# Designing an antibody Fv against a DUF5348 protein

The target is a DUF5348 domain-containing protein from Lacticaseibacillus.

Target sequence: MATIEYNPDSQRYVIDGVELHAGYPVTLILADGSDFETHIESDAGGWYLVGLKDSDRYNIAGLKAKGY

Starting Fv, with VH and VL each numbered sequentially: VH: QVQLQQSGPELVRPGASVKMSCKASGYTFTKRDMHWVKQRPGQALEWIGMIDPNNGRTTLNQKFRGKATLNVDKSSNTAYMQLSSLTSEDSAVYYCARFRGGLDYWGQGTTLTVSS VL: DIQMTQSPASLSASVGETVTITCRASENVLFLLTWYQQKQGKSPQLLVYNADKLAEGVPSRFSGSGSGTQFSLKINSLQPEDFGGYFCQHNLVDPFTFGGGTKLEVK

Predicted complex (target, then binder):
């Protein structure tokens, strides 16, 4: 179990100290305990996880994910 | 169709500098990091570094610190690499490549020849 | 820096054979390992990313496997267009170093 963190110096998200680059896999752990397999991408609004329907698309810090 | 079009071959003398370009098309330039790779004839690929086109943040292989400088021009969708204090060891093909999962699209390469 | 050691450095095989190329990392790189093909005189092309995901357009006779420090690229039923160079690269942390390469030659 890991938490997605934001590094303001690099302006990048990290999991377990690993900086995420476009196309890196991320498996979220949803509130019901199920896994949601996705990956990170970037567009004009910033970094986001593909297929996530929440209104905070570009604010993924704090989400629970499988460790790297 | 993603394309990375690199500038033409360069023939230079030792001690000079050269600036080569990589023009991107077919995708949003600021959405993916641009990497640079060196390959001397018959040899392995060597990672030079990468640049975030959105904010200009560069990360260089320590081996190329002081040798390579990476820049972007967002208005022309072009990445640049400058190599300074050239020696015969800098004679190689240089590639730009876009990163998504891996280096998924590559330029055609720019051949640099440093001759005395 | 994380060193990538590729083996073998060269390999001779016939069309229709199955070959395996290996890549070893000096430190754990998780699953952040890519494979490239480079035909003579051409730019490299992405084959496999994240250890086992085929890039778009890559034939299913290619497969990647491994994690941590040990990785393999397998090519089933070699075709004439498969001869050339193969490189691995990790992308865990900078520098994103390449392996020394494997030259696959027709026997």
């Amino acid at each position: 179990m890991a938490t997605i963190e934001y590094n303001p110096d690099s302006q990048r998200y990290v999991i377990d100290g690993v900086e995420l680059h476009a196309g890196y896999p991320v498996t979220l752990i949803l509130a019901d305990g199920s896994d949601f397999e996705t990956h990170i991408e970037s567009d004009a609004g910033g970094w986001y996880l593909v297929g996530l329907k929440d209104s905070d698309r570009y604010n993924i810090a704090g989400l629970k994910a499988k460790g790297y | 169709q993603v394309q990375l079009q690199q500038s033409g071959p360069e023939l230079v003398r030792p001690g000079a500098s050269v600036k080569m370009s990589c023009k991107a098309s077919g995708y949003t330039f600021t959405k993916r990091d641009m990497h640079w790779v060196k390959q001397r004839p018959g040899q392995a690929l060597e990672w030079i570094g990468m640049i975030d086109p959105n904010n200009g943040r560069t990360t260089l292989n320590q081996k190329f610190r002081g040798k390579a400088t990476l820049n972007v021009d967002k208005s022309s969708n072009t990445a640049y690499m400058q190599l300074s204090s050239l020696t015969s060891e800098d004679s190689a093909v240089y590639y730009c490549a876009r990163f998504r999962g891996g280096l998924d699209y590559w330029g055609q390469g720019t051949t640099l020849t440093v001759s005395s | 820096d994380i060193q990538m050691t590729q083996s073998p450095a060269s390999l001779s095989a016939s069309v229709g054979e199955t070959v395996t190329i290996t890549c070893r990392a000096s430190e754990n790189v998780l699953f952040l390992l890519t494979w490239y093909q480079q035909k003579q005189g051409k730019s490299p092309q992405l084959l496999v990313y994240n250890a086992d995901k085929l890039a778009e357009g890559v034939p299913s006779r290619f497969s990647g496997s491994g994690s941590g420090t040990q990785f393999s690229l397998k090519i089933n039923s070699l075709q004439p267009e498969d001869f050339g160079g193969y490189f691995c690269q990790h992308n865990l942390v900078d520098p994103f170093t390449f392996g020394g390469g494997t030259k696959l030659e027709v026997k």

Every structure and binding outcome here comes from prediction, and nothing has been measured.

## Round 1: VH 57 and VL 32

The first substitutions are R to N at VH position 57 and L to I at VL position 32. The arginine touches target S10 and pairs with E19, while the leucine rests against target Y24.

The modelled interaction gets much weaker. No reliable pose emerges, so neither substitution can be singled out.

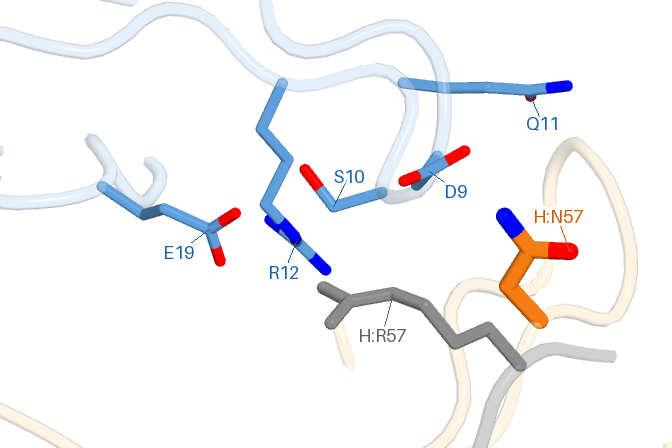
R to N at VH 57 near target S10, R12 and E19, with the old side chain gray, the new one orange and target residues blue. In every panel, a dashed line is a polar contact in that particular model; the text counts only contacts that most of the models share.

## Round 2: VH 57

Next comes R to I at VH position 57, in CDR-H2. Besides pairing with target E19, this arginine sits near the like-charged R12.

The modelled interaction holds steady, and the baseline stays. Isoleucine lies against target S10 and Q11. Losing a salt bridge and relieving a repulsion may roughly cancel.

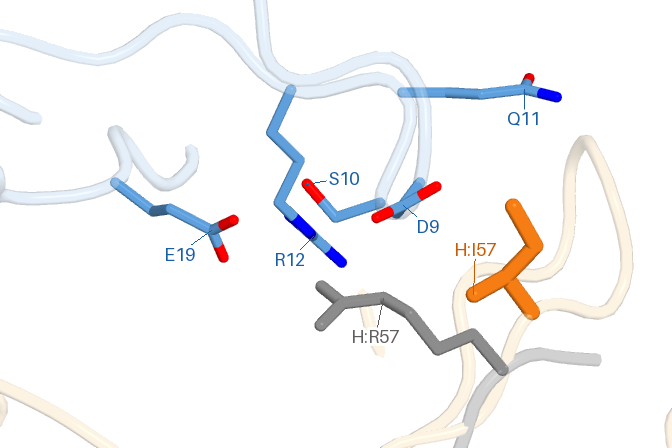
R to I at VH 57, with target S10, Q11, R12 and E19.

## Round 3: VL 92

In CDR-L3, L to I at VL position 92 reshapes a side chain that touches target V18.

The modelled interaction is essentially unchanged, so the baseline stands. Isoleucine meets the same valine, suggesting that either greasy isomer fits.

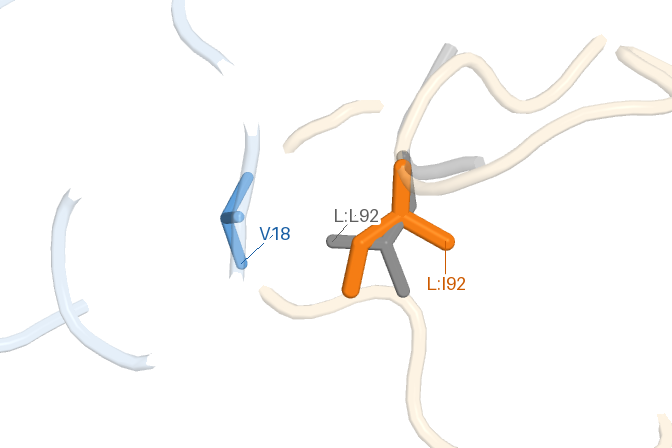
L to I at VL 92, beside target V18.

## Round 4: VH 100 and VL 92

L to I at VL position 92 returns, alongside R to Y at VH position 100. This CDR-H3 arginine lies over target A22 and G23, hydrogen-bonds to H39 and forms a salt bridge with E41.

The modelled interaction gets stronger, and both substitutions enter the baseline. Tyrosine keeps the A22 and G23 contacts, hydrogen-bonds to H39 and E41, and also packs against E41. Since the VL substitution was neutral alone, tyrosine probably deserves the credit, offering a rigid ring with a polar tip.

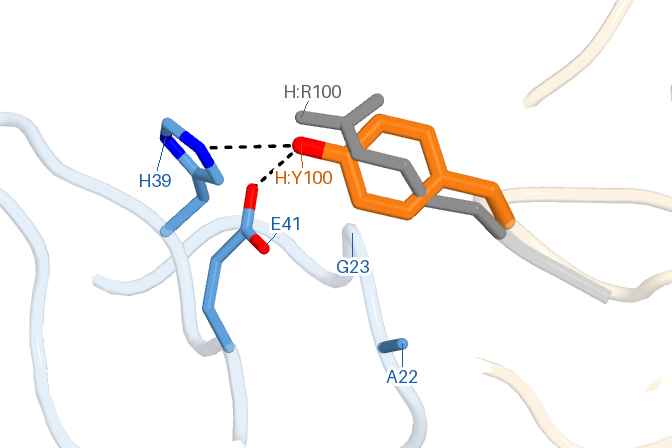
R to Y at VH 100, with target A22, G23, H39 and E41.

## Round 5: VH 33

D to Q at VH position 33 replaces the CDR-H1 aspartate that forms a salt bridge with target R12.

The result is a much weaker modelled interaction, with no dependable pose. Glutamine is both neutral and longer, so lost charge, poor fit or both could be responsible.

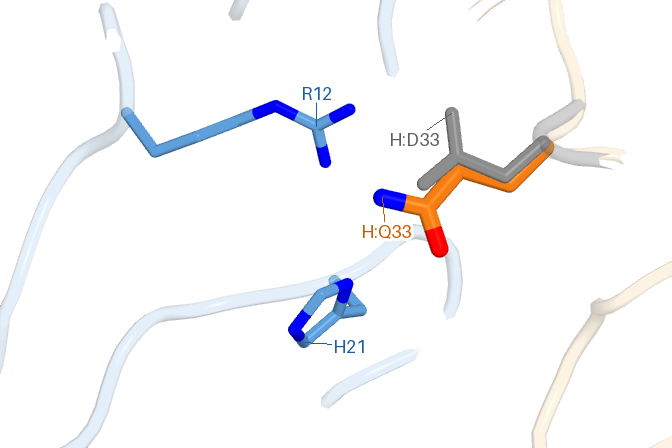
D to Q at VH 33, laid onto the baseline pose near target R12 and H21.

## Round 6: VH 33, 57, 99 and VL 30

VH takes D to E at position 33, R to G at 57 and F to Y at 99, while VL takes L to T at 30. In order, the old residues contact target R12, D9 and S10, H21 and Y24, and Y68.

The modelled interaction weakens sharply. VH E33 still pairs with target R12, and VH Y99 and VL T30 keep their partners. However, VH G57 makes no lasting contact and VH D52 loses its bridge to R12. Keeping the charge at VH 33 is not enough in this combination.

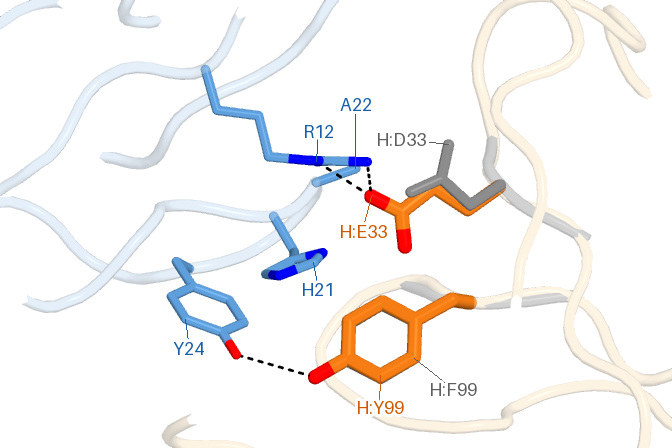
F to Y at VH 99 and D to E at VH 33, with target R12, H21 and Y24.

## Round 7: VH 32 and 100

R to W at VH position 32 is paired with Y to L at 100. Both old residues engage target E41, by a salt bridge and a hydrogen bond respectively.

The modelled interaction becomes far weaker. Both new side chains pack only against target A22. Leucine cannot supply tyrosine's hydrogen bonds to H39 and E41, a plausible cost, though the bulky tryptophan may contribute.

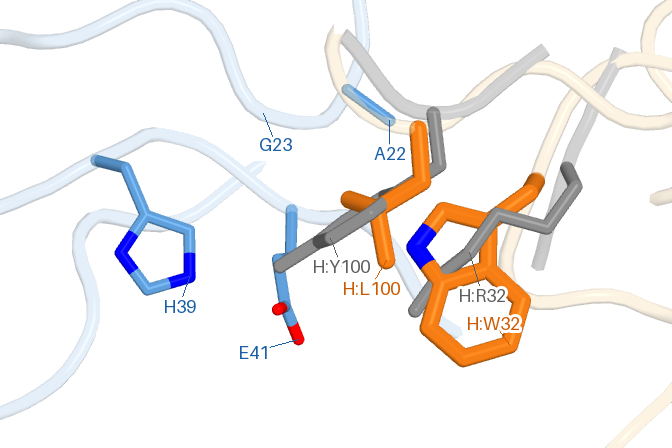
Y to L at VH 100 and R to W at VH 32, with target A22, H39 and E41.

## Round 8: VH 32

R to L at VH position 32 replaces that same E41-paired arginine, this time alone.

This strengthens the modelled interaction and becomes the baseline. Leucine only grazes target A22, so the contacts do not explain the gain. The salt bridge appears dispensable, perhaps because VH Y100 already engages E41.

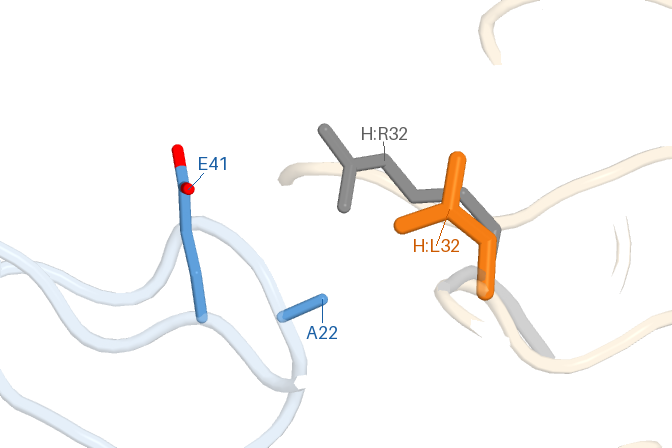
R to L at VH 32, near target A22 and E41.

## Round 9: VH 31, 54, 55 and 57

The VH substitutions are K to N at position 31, N to Q at 54, N to R at 55 and R to I at 57. On the target, the lysine contacts E41 and S42, the first asparagine brushes D43 and A44, the second hydrogen-bonds to Q11, and the arginine contacts D9 and S10.

The modelled interaction gets stronger, and all four join the baseline. VH N31 and VH Q54 hydrogen-bond to the backbone of target S42 and D43 respectively. VH R55 packs against target Q11 and W47 and hydrogen-bonds to S42, while VH I57 covers S10 and Q11. Longer side chains at 54 and 55 may help by reaching more surface, but individual credit is unresolved.

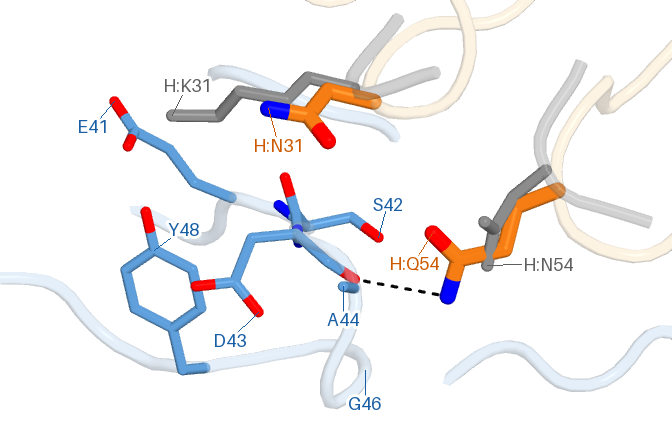
K to N at VH 31 and N to Q at VH 54, with target E41, S42, D43 and A44.

## Round 10: VL 32 and 91

VL takes L to N at position 32 and N to Q at 91. Both old residues hold target Y24, the leucine by packing and the asparagine through side-chain and backbone hydrogen bonds.

A much weaker modelled interaction follows, and the pose moves. VL N32 hardly reaches Y24, and VL Q91 keeps only its backbone bond. Loosening both holds on this tyrosine is the likely cause.

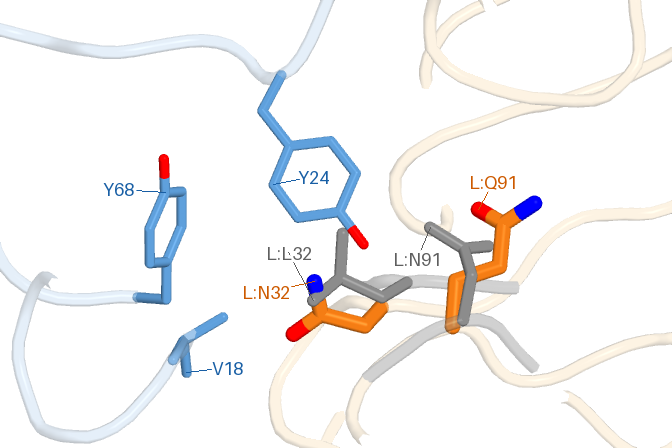
L to N at VL 32 and N to Q at VL 91, around target Y24.

## Round 11: VH 31, 54, 55 and VL 32

VH gets N to K at position 31, Q to N at 54 and R to D at 55, altering contacts with target S42 through A44, Q11 and W47. VL gets L to F at 32, beside target Y24.

The modelled interaction weakens greatly. VL F32 spreads across target V18, Y24 and Y68, but VH N54 and VH D55 scarcely touch the target. Those shorter side chains may simply lack the reach.

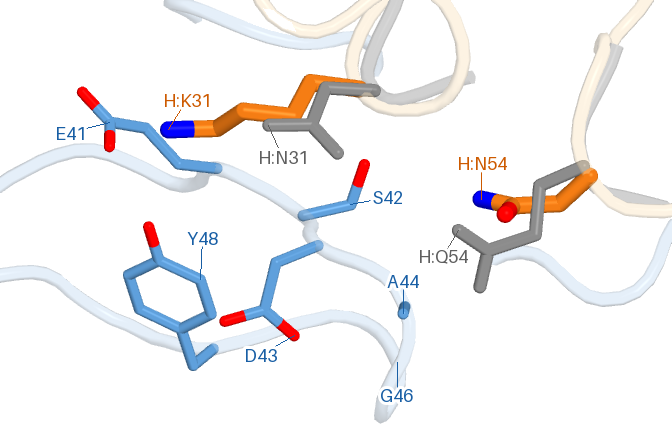
N to K at VH 31 and Q to N at VH 54, with target S42, D43 and A44.

## Round 12: VH 32, 55 and VL 31, 92

This round combines L to D at VH position 32, R to K at VH 55, F to Y at VL 31 and I to L at VL 92. The old VH residues graze target A22 and contact Q11, S42 and W47; the VL pair touches P25, Y68 and V18.

The modelled interaction ends up far weaker. The VL contacts survive, but VH K55 reaches only target Q11. Lysine may be a poor stand-in for arginine's flat, branched tip, and VH D32 may add an unwelcome charge near target E41.

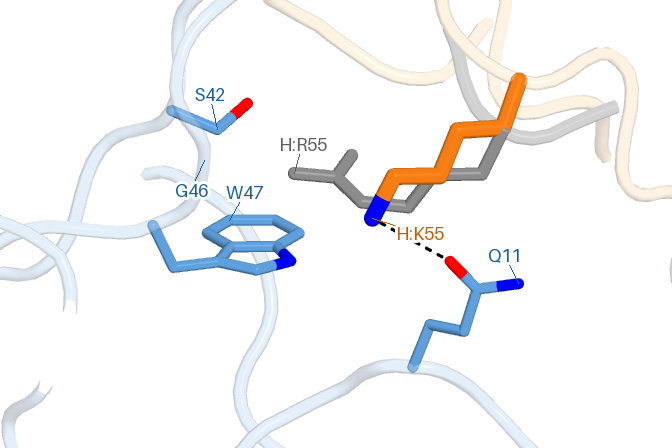
R to K at VH 55, with target Q11, S42 and W47.

## Round 13: VL 91

N to H at VL position 91 swaps the asparagine that hydrogen-bonds to target Y24.

There is little change in the modelled interaction, and the baseline remains. Histidine preserves both bonds and adds packing, so it seems able to fill the same role.

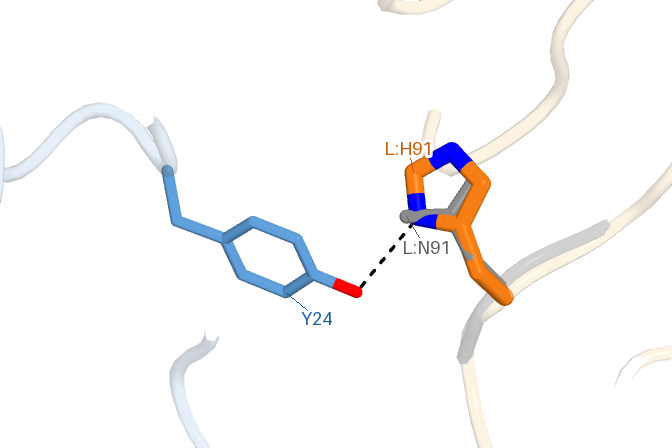
N to H at VL 91, beside target Y24.

## Round 14: VH 57, 99 and VL 50, 91

VH takes I to Y at position 57, beside target S10 and Q11, and F to I at 99, against H21 and Y24. VL takes N to Y at 50, which skims target P25, and N to M at 91, bonded to Y24.

The modelled interaction gets weaker. VL Y50 gains backbone bonds to target G23 and Y24, and VH Y57 touches D9 and S10. But VH I99 loses Y24 and VL M91 loses the side-chain bond to it, which may outweigh the gains.

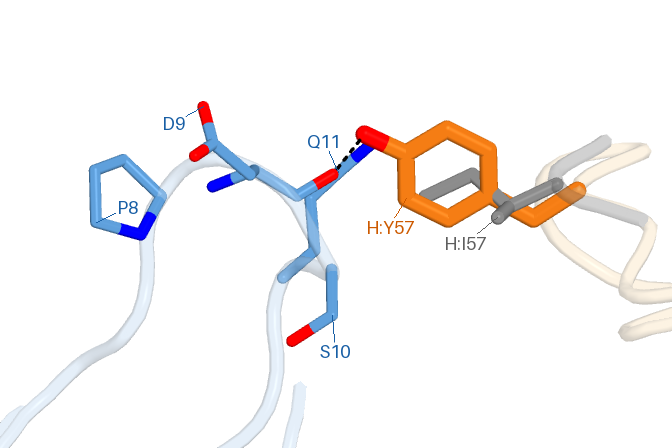
I to Y at VH 57, with target D9, S10 and Q11.

## Round 15: VH 31, 55, 99 and 101

The VH substitutions are N to D at position 31, R to A at 55, F to L at 99 and G to T at 101. The old residues contact target S42 and D43; Q11, S42 and W47; H21 and Y24; and the A22 backbone.

Here the modelled interaction is much weaker. VH T101 keeps its backbone bond, but VH A55 barely reaches the target and VH L99 loses Y24. VH D31 also puts an acid against target D43. Any of these three could hurt.

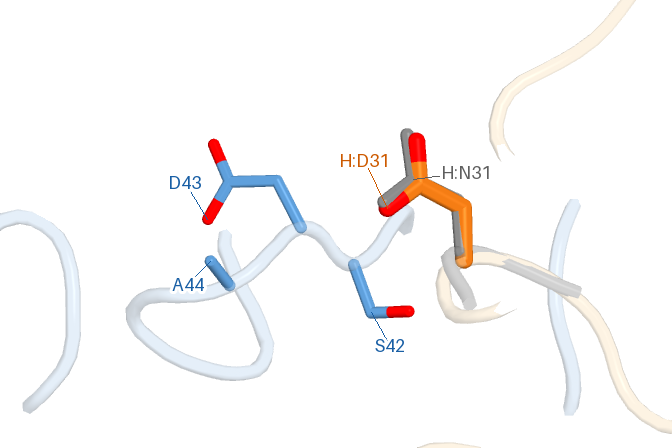
N to D at VH 31, with target S42, D43 and A44.

## Round 16: VH 54

Q to F at VH position 54 replaces a glutamine that touches target A44 and hydrogen-bonds to the D43 backbone.

The modelled interaction stays level, and so the baseline is kept. Phenylalanine retains only the A44 packing, suggesting that the hydrogen bond is optional.

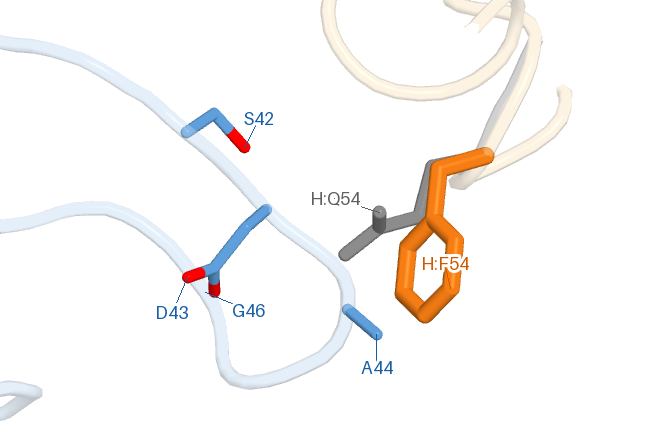
Q to F at VH 54, near target D43 and A44.

## Round 17: VH 50, 55, 100 and VL 50

VH gets M to Q at position 50, which touches target H21; R to M at 55, against Q11, S42 and W47; and Y to L at 100, bonded to H39 and E41. VL gets N to F at 50, near target P25.

Together they weaken the modelled interaction. VL F50 covers target G23 through P25, but VH Q50 and VH M55 make only glancing contact, and VH L100 keeps just A22. The added VL packing apparently cannot compensate.

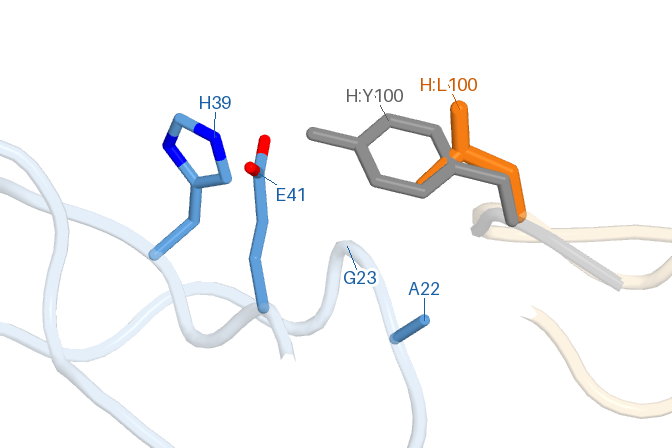
Y to L at VH 100, with target A22, G23, H39 and E41.

## Round 18: VL 32

L to F at VL position 32, against target Y24, is now tested alone.

The modelled interaction is about the same, leaving the baseline in place. Extra contacts with target V18 and Y68 bring no evident benefit. This points to the VH substitutions as the likely trouble in round 11.

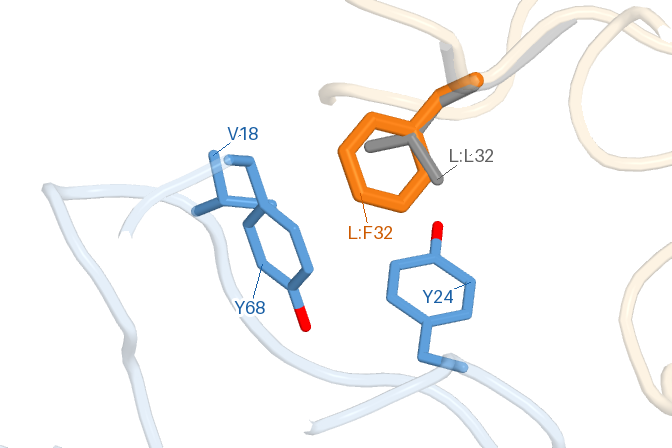
L to F at VL 32, with target V18, Y24 and Y68.

## What the predictions favor

The best design comes from round 9, with a confident predicted interface and a much stronger modelled interaction than the start. It carries VH N31, L32, Q54, R55, I57 and Y100, plus VL I92.

Final sequence: VH: QVQLQQSGPELVRPGASVKMSCKASGYTFTNLDMHWVKQRPGQALEWIGMIDPQRGITTLNQKFRGKATLNVDKSSNTAYMQLSSLTSEDSAVYYCARFYGGLDYWGQGTTLTVSS VL: DIQMTQSPASLSASVGETVTITCRASENVLFLLTWYQQKQGKSPQLLVYNADKLAEGVPSRFSGSGSGTQFSLKINSLQPEDFGGYFCQHNIVDPFTFGGGTKLEVK

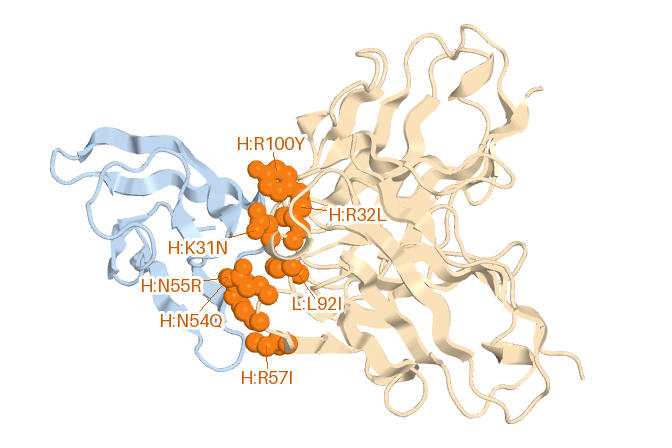
The final complex, with the target pale blue, the binder pale orange and side chains that differ from the start as orange spheres.

The predictions favor aspartate at VH 33 opposite target R12, and tyrosine at VH 100 bonding to target H39 and E41. Nearby, leucine beats arginine at VH 32. Arginine at VH 55 spans target Q11, S42 and W47, and every later design replacing it fares worse, though always with other substitutions present.

Around target H21 and Y24, they favor an aromatic ring at VH 99, leucine or phenylalanine at VL 32, and a hydrogen-bonding asparagine or histidine at VL 91. VH 54, VH 57 and VL 92 allow some latitude.

The clearest thing to avoid is glutamine at VH 33. Combined substitutions also caution against leucine at VH 100, short side chains at VH 55, acids near target E41 and D43, and loosening the grip on target Y24.